Designing a minibinder against LolB

This site on the outer-membrane lipoprotein LolB, from Pseudomonadota, poses a problem of mixed chemistry. It consists mostly of loops, where aromatic and aliphatic side chains lie among charged residues and exposed backbone. A binder has to cover the greasy parts without stranding polar groups away from water.

Target sequence: MTDQTASTESLDAPSADGGDSKPTAPQRRWLTRGTKEPGGKLPLFDEHGQKVSERTIRSCIHHGWAEPWFANPLKPDWLVCKITAAGRAVVNKS

Starting binder sequence: SIRRRLRKFRRFLDELERKYRPLFEERGLRRLARRFFRKLRRSSTRFYLPVLRHAARSKDKKEGEEDVALAYFWARVPFVELIREELKKPY

This is the structural model for those sequences.
């Protein structure tokens, strides 16, 4: 690789602009579920009936790809979310 | 049974549509309402079925029943909000 330019690696993963990383596979699967639902509703359980991990949910909210929609007062840790415009954009890119 | 719970859930959706569809029709939105409620029904099945399967495999019956009840609650409450938001949209 004689034409090695740092720009390729810098452009691919520059931390300065890479603060907006790609979603992981679990995050993408979860977000994609919301793209087809009325209101962008995201599921609490995956297609196999297992709970979506709290880490996936919190990470997607932190990235702005999902946002809280409705909290159950009886179980505040069971948060219903909806996909945001940013979440729709990130799953469409890859 | 999963079939029985799904039928009960669909009957609830029928009652919900009967209650709110006239509000769409008063605005001349009959065609939109039919499409909207059809989408809600399909979405509800996709959301609810995995929860029923999870609960059916739960070794802790109490936890499984709580999961089913929560999913049923989620299906009911978001539907009313989605209906009201749809009614407020400018068309």
């Amino acid at each position: 690789m004689t034409d090695q330019t740092a720009s390729t690696e810098s452009l691919d993963a520059p931390s300065a602009d890479g603060g907006d990383s790609k979603p992981t596979a679990p995050q993408r699967r979860w977000l994609t579920r919301g793209t087809k639902e009325p209101g962008g509703k995201l599921p609490l359980f995956d297609e196999h009936g297992q709970k979506v991990s709290e880490r996936t949910i919190r990470s997607c909210i932190h990235h702005g790809w999902a946002e809280p929609w409705f909290a159950n007062p009886l179980k505040p840790d069971w948060l219903v979310c909806k996909i945001t415009a940013a979440g729709r954009a990130v799953v469409n890119k890859s | 049974s999963i079939r029985r719970r799904l039928r009960k859930f669909r009957r609830f959706l029928d009652e919900l549509e009967r209650k709110y569809r006239p509000l769409f029709e008063e605005r001349g939105l009959r065609r939109l309402a039919r499409r909207f409620f059809r989408k809600l029904r399909r979405s509800s099945t996709r959301f609810y079925l995995p929860v029923l399967r999870h609960a059916a495999r739960s070794k802790d019956k109490k936890e499984g029943e709580e999961d089913v009840a929560l999913a049923y609650f989620w299906a009911r409450v978001p539907f009313v909000e989605l209906i009201r938001e749809e009614l407020k949209k400018p068309y």

The 91-residue binder met the target through its second and third helices. Each round made one or two changes to the incumbent, the best design up to that point. All structures and binding effects here are computational estimates that only experiments could confirm.

1. The first change was V to R at position 51, in binder helix 2, where valine rested against target F45. Predicted binding after the change was weaker, and valine stayed. The variant could not be placed reliably on the target. A long, charged side chain probably suited this aromatic surface poorly.

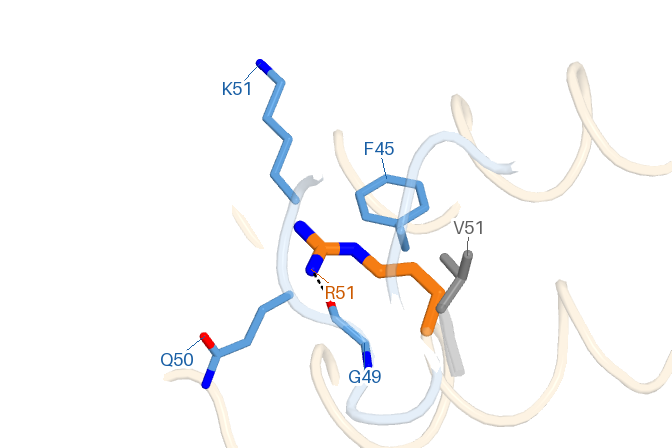
V to R at position 51, with the old side chain in gray, the new one in orange and target F45, G49, Q50 and K51 in blue. Dashes in these pictures mark polar contacts in a single prediction; the text follows the consensus of the predictions, so the two can differ.

2. This round tried F to E at position 73, in helix 3, where phenylalanine had no consistent target contact. The variant's predicted binding paralleled the incumbent's, and the change was not kept. Glutamate found no steady partner either, suggesting that the position lay outside the interface in this pose.

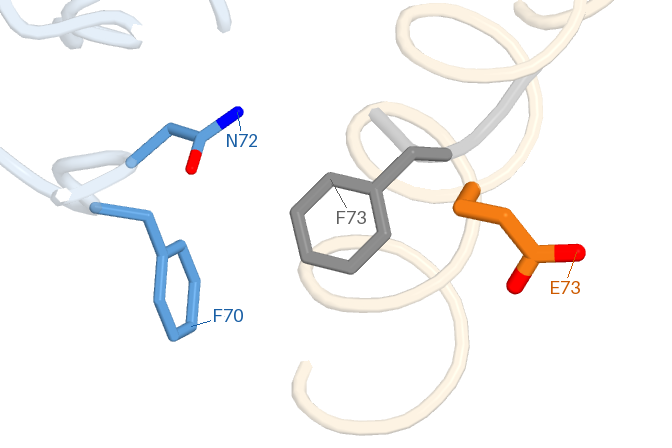
F to E at position 73, with target F70 and N72.

3. P to K at position 50 replaced a helix 2 proline lying against target D46. The change seemed to hurt predicted binding and was dropped. Although lysine might have paired with the aspartate, no dependable pose emerged. Proline's compact shape or its effect on the helix may have mattered more than charge.

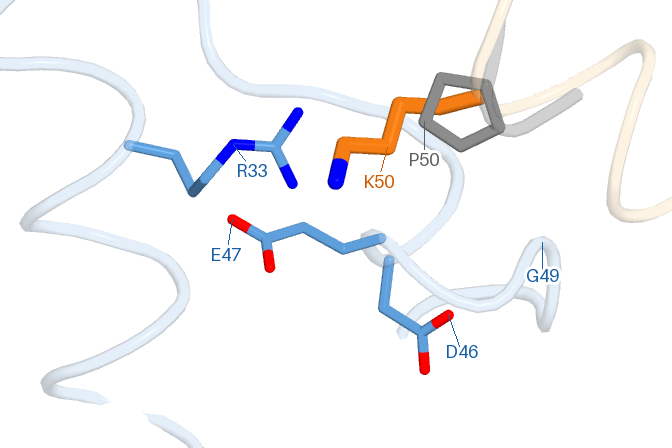
P to K at position 50, overlaid on the earlier pose, with target R33, D46, E47 and G49.

4. W to Y at position 74 altered a helix 3 residue touching target N72, W78 and V80. The variant was predicted to bind more tightly and became the incumbent. Tyrosine contacted target F70, A71, W78 and V80 and hydrogen-bonded to the backbone of N72, while its own backbone bonded to target K41. These added polar contacts plausibly explained the gain.

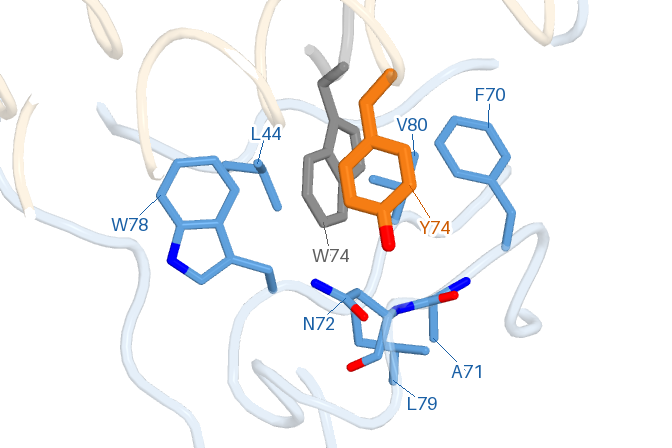
W to Y at position 74, with target F70, A71, N72, W78 and V80.

5. F to Y at position 47 added a hydroxyl to a helix 2 ring that sat against target K41, L44 and V80. Under this change, modelled binding was worse, so phenylalanine stayed. Tyrosine touched only target K41 and P43, and binder P50 left target F45. The lost nonpolar packing apparently outweighed new hydrogen bonds from binder H54 and R57 to the target backbone.

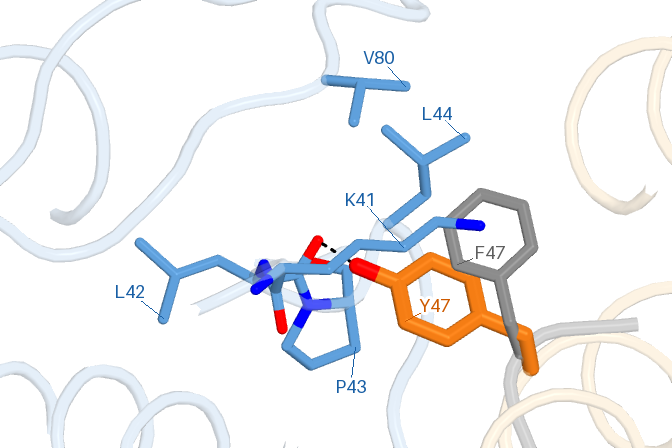
F to Y at position 47, with target K41, P43, L44 and V80.

6. V to P at position 51 replaced the valine that now touched target F45 and W78. Our model suggested that this greatly enhanced recognition of the target, and the change was kept. The pose shifted: proline lay against target F45 and G49, binder F47 reached target E37 and P43, and binder P50 met target E47. A second consecutive proline may have reshaped helix 2 to fit the loop.

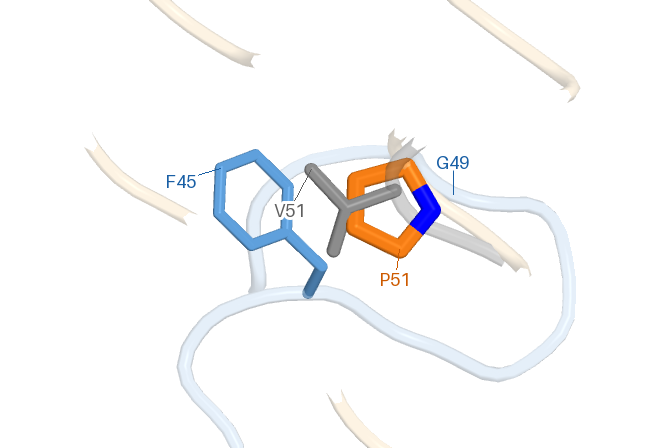
V to P at position 51, with the old binder overlaid on the new pose beside target F45 and G49.

7. Next came Y to I at position 74. In the shifted pose, tyrosine contacted target K41 through L44 and V80, and hydrogen-bonded to the backbone of L42. Predicted binding after the change was far weaker, and the incumbent stood. Isoleucine touched target L44, W78 and V80, but its side chain could not bond to the loop's backbone, a likely cause of the loss.

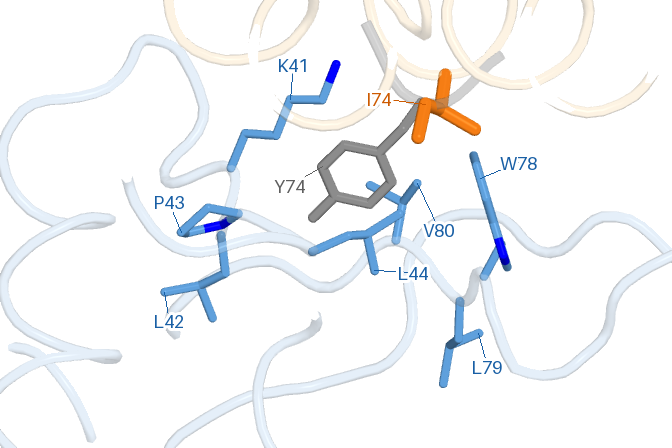
Y to I at position 74, with target K41 through L44, W78 and V80.

8. E to D at position 81 shortened a helix 3 side chain resting on target F70. The variant's computed binding roughly matched the incumbent's, and glutamate was retained. Aspartate only grazed target W69 and F70, so close packing here seemed to contribute little.

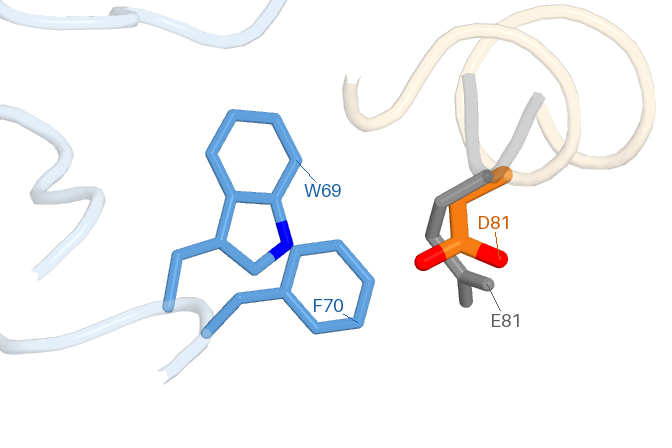
E to D at position 81, with target W69 and F70.

9. This round combined F to Q at position 47 with L to E at position 70, in helix 3. The phenylalanine had touched target E37, K41 and P43, and the leucine target L44, F45 and W78. The pair seemed to hurt predicted binding badly and was discarded. Glutamine kept target K41 and P43, while glutamate lay against target K75 and W78. Lost hydrophobic cover was a likely cause, though neither change could be blamed alone.

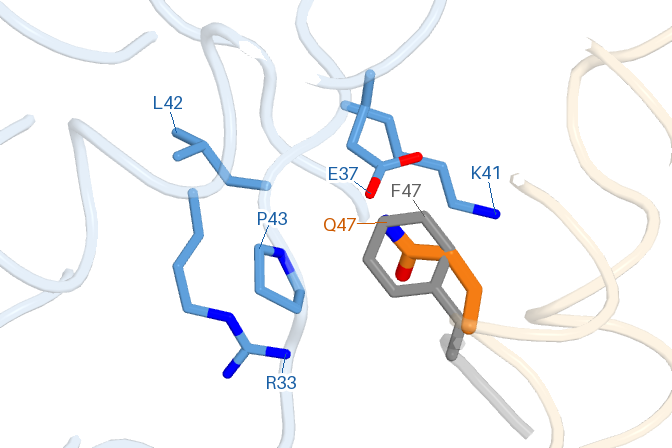
F to Q at position 47, with target E37, K41, L42 and P43.

10. A to S at position 75 changed a helix 3 residue that only brushed target K41. The modelled complex held together far less tightly than the incumbent's, and alanine stayed. Serine made the same marginal contact, but the pose moved, separating binder P50 and P51 from target E47 and G49. The local contacts did not explain so large an effect.

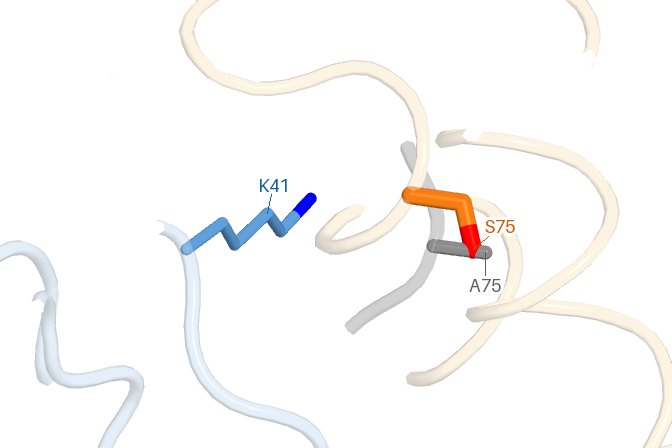
A to S at position 75, with target K41.

11. L to P at position 70 replaced the leucine covering target L44, F45 and W78. Under this change, predicted binding was far worse, and leucine stayed. No reliable pose was found. Proline probably both removed hydrophobic contact and distorted helix 3.

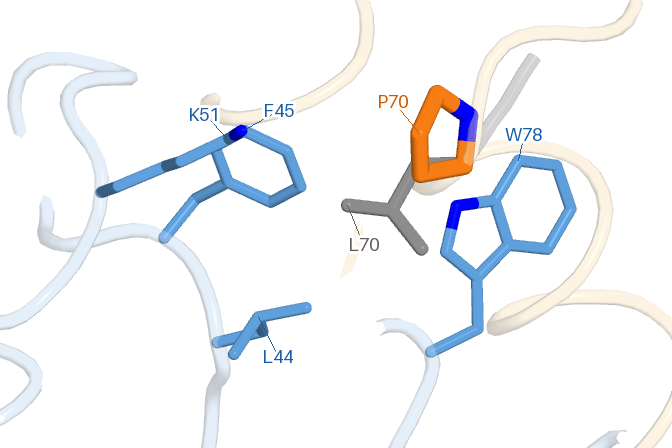
L to P at position 70, overlaid on the earlier pose, with target L44, F45, K51 and W78.

12. A to Q at position 75 came with L to I at position 82, both in helix 3. The alanine had skimmed target K41, and the leucine had rested on target P38 and W69. Our model suggested that the pair severely hindered recognition, and neither was kept. The variant's placement was uncertain. Crowding at 75 or altered branching at 82 could have been responsible.

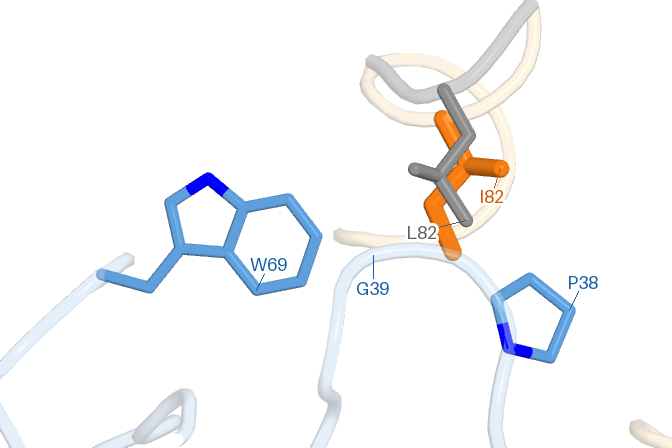
L to I at position 82, overlaid on the earlier pose, with target P38, G39 and W69.

13. L to V at position 82 shortened the same leucine beside target P38 and W69. Computed binding after the change was weaker, so the incumbent remained. Valine kept both partners, but contacts rearranged elsewhere: hydrogen bonds appeared, while binder P50, P51 and D67 each lost a packing contact. The smaller side chain may have filled its space less well.

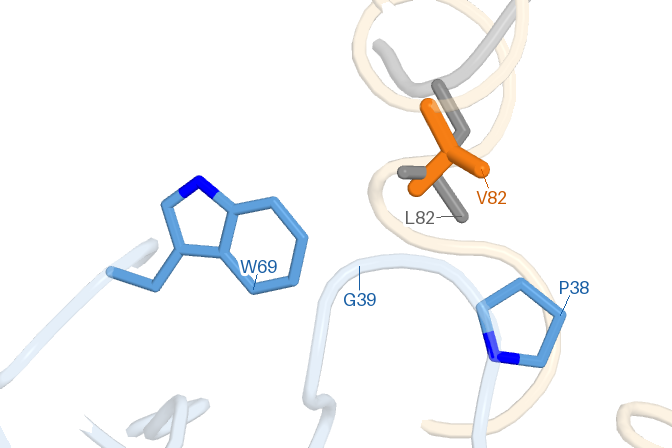
L to V at position 82, with target P38, G39 and W69.

14. Y to Q at position 74 replaced the ring lying along target K41 through L44 and V80. In prediction, the variant outperformed the incumbent and took its place. Glutamine touched target L44 and F45 and hydrogen-bonded to the backbone of L44 instead of L42. Binder A69 and F73 also gained contacts with target W78 and V80, respectively. Taken with the isoleucine result, this suggested that bonding to the backbone mattered more here than bulk.

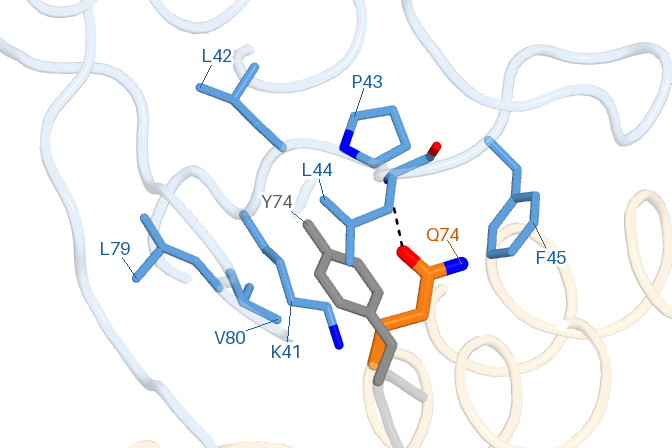
Y to Q at position 74, with target K41 through F45 and V80.

15. A to M at position 69 enlarged a helix 3 residue touching target W78. The change seemed not to matter for predicted binding and was not carried forward. Methionine met the same tryptophan and nothing else, so its extra length apparently added little.

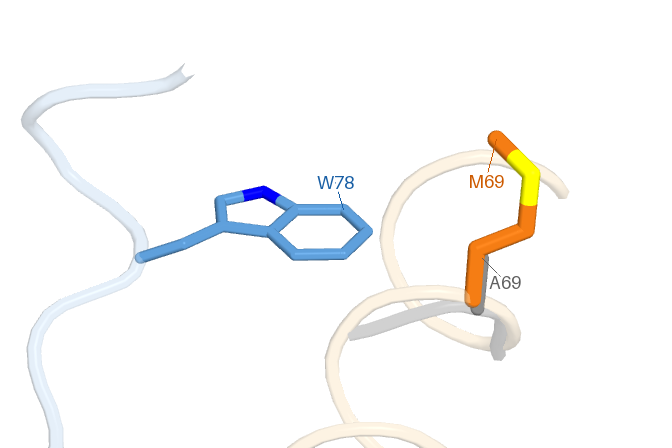
A to M at position 69, with target W78.

16. K to G at position 39, in helix 2, was paired with F to L at position 73. The lysine had touched target P38, and the phenylalanine target A71, N72, W78 and V80. The complex was predicted to be far less tight than the incumbent's, and both changes were dropped. Glycine scarcely reached target P38, while leucine touched target F70 and W78. Reduced packing at either position, or a helix loosened by glycine, might have accounted for the loss.

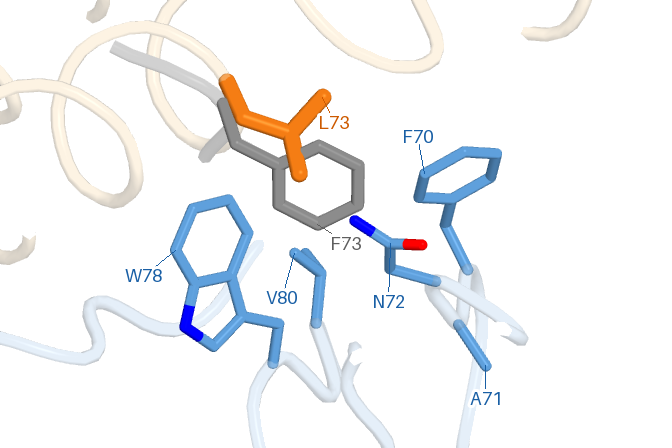
F to L at position 73, with target F70, A71, N72, W78 and V80.

17. L to H at position 40, in helix 2, came with L to F at position 82. Both leucines had touched target P38, and the second also W69. Under these changes, modelled binding was better, and the variant became the incumbent. Histidine stayed on target P38, phenylalanine spanned target P38, G39 and W69, and target K41 traded bonds to the helix 3 backbone for one to binder S43. Broader aromatic packing may have helped, but neither change was tested alone.

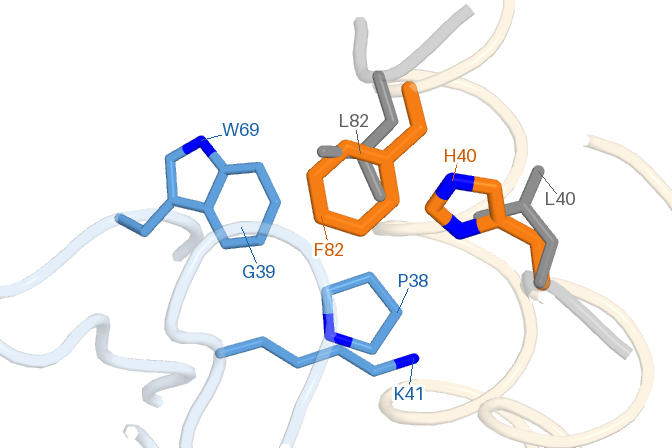
L to H at position 40 and L to F at position 82, with target P38, G39, K41 and W69.

18. F to Y at position 47 was tried on this incumbent, where the ring touched target E37, K41, L42 and P43. Our model suggested that it greatly hindered recognition, and phenylalanine stayed. Tyrosine hydrogen-bonded to target E37 and the backbone of K41 but left L42, and binder P51, Q74 and P78 each lost a contact. Satisfying the hydroxyl may have cost packing across the interface.

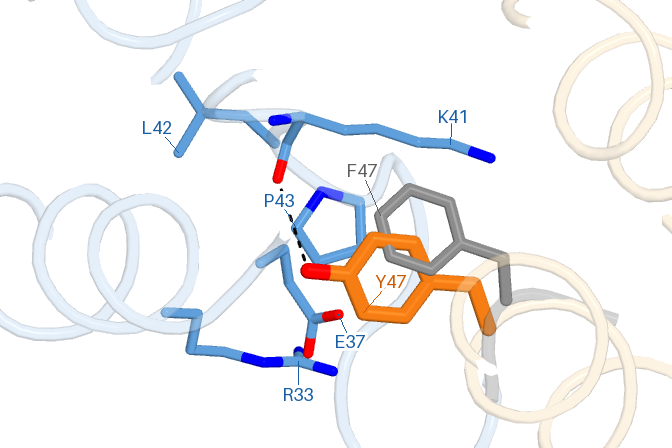
F to Y at position 47, with target E37, K41, L42 and P43.

19. F to I at position 73 replaced a ring resting on target W78 and V80. Predicted binding after the change was far weaker, and it was rejected. Isoleucine reached only target W78, and binder S43 lost its bond to target K41. The ring, dispensable in round 2, had apparently become important once it joined the interface.

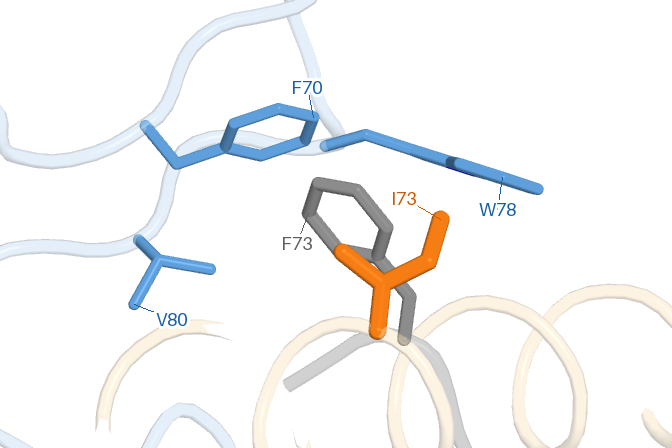
F to I at position 73, with target F70, W78 and V80.

The best design overall came from round 17 and was predicted to bind far better than the start, with a confidently modelled interface. Its net changes were L to H at position 40, V to P at position 51, W to Q at position 74 and L to F at position 82.

Final binder sequence: SIRRRLRKFRRFLDELERKYRPLFEERGLRRLARRFFRKHRRSSTRFYLPPLRHAARSKDKKEGEEDVALAYFQARVPFVEFIREELKKPY

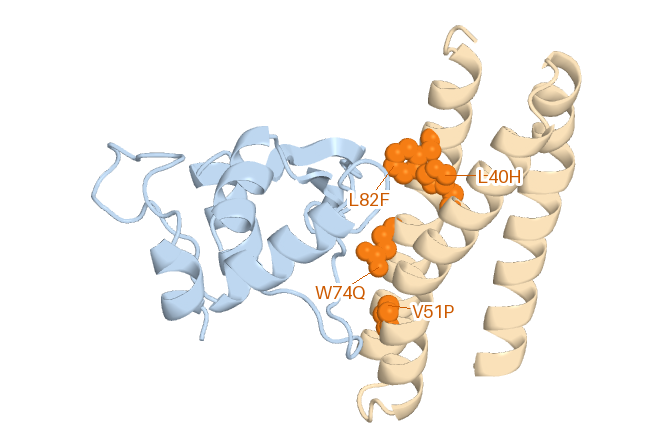
The final complex, with the target in pale blue, the binder in pale orange and side chains that differ from the start as orange spheres.

On helix 2, the predictions favored phenylalanine at 47 against target E37 and K41 through P43, and prolines at 50 and 51 against the target loop from F45 to G49. Binder S43 and R46 supplied polar contacts to target E37, though neither was varied. On helix 3, they favored leucine at 70 over target L44, F45 and W78, phenylalanine at 73 on target W78 and V80, and a side chain at 74 able to hydrogen-bond to the target backbone, with glutamine the best tried. Alanine was preferred at 75, and phenylalanine at 82 together with histidine at 40 suited the surface around target P38. Positions 69 and 81 tolerated the one change tried at each.

The predictions argued against lysine at 50, arginine at 51, an added hydroxyl at 47 or 75, proline at 70, isoleucine at 73 or 74, and valine at 82. Extra hydrogen bonds did not by themselves improve predicted binding, and a position that was indifferent in one pose could matter in another.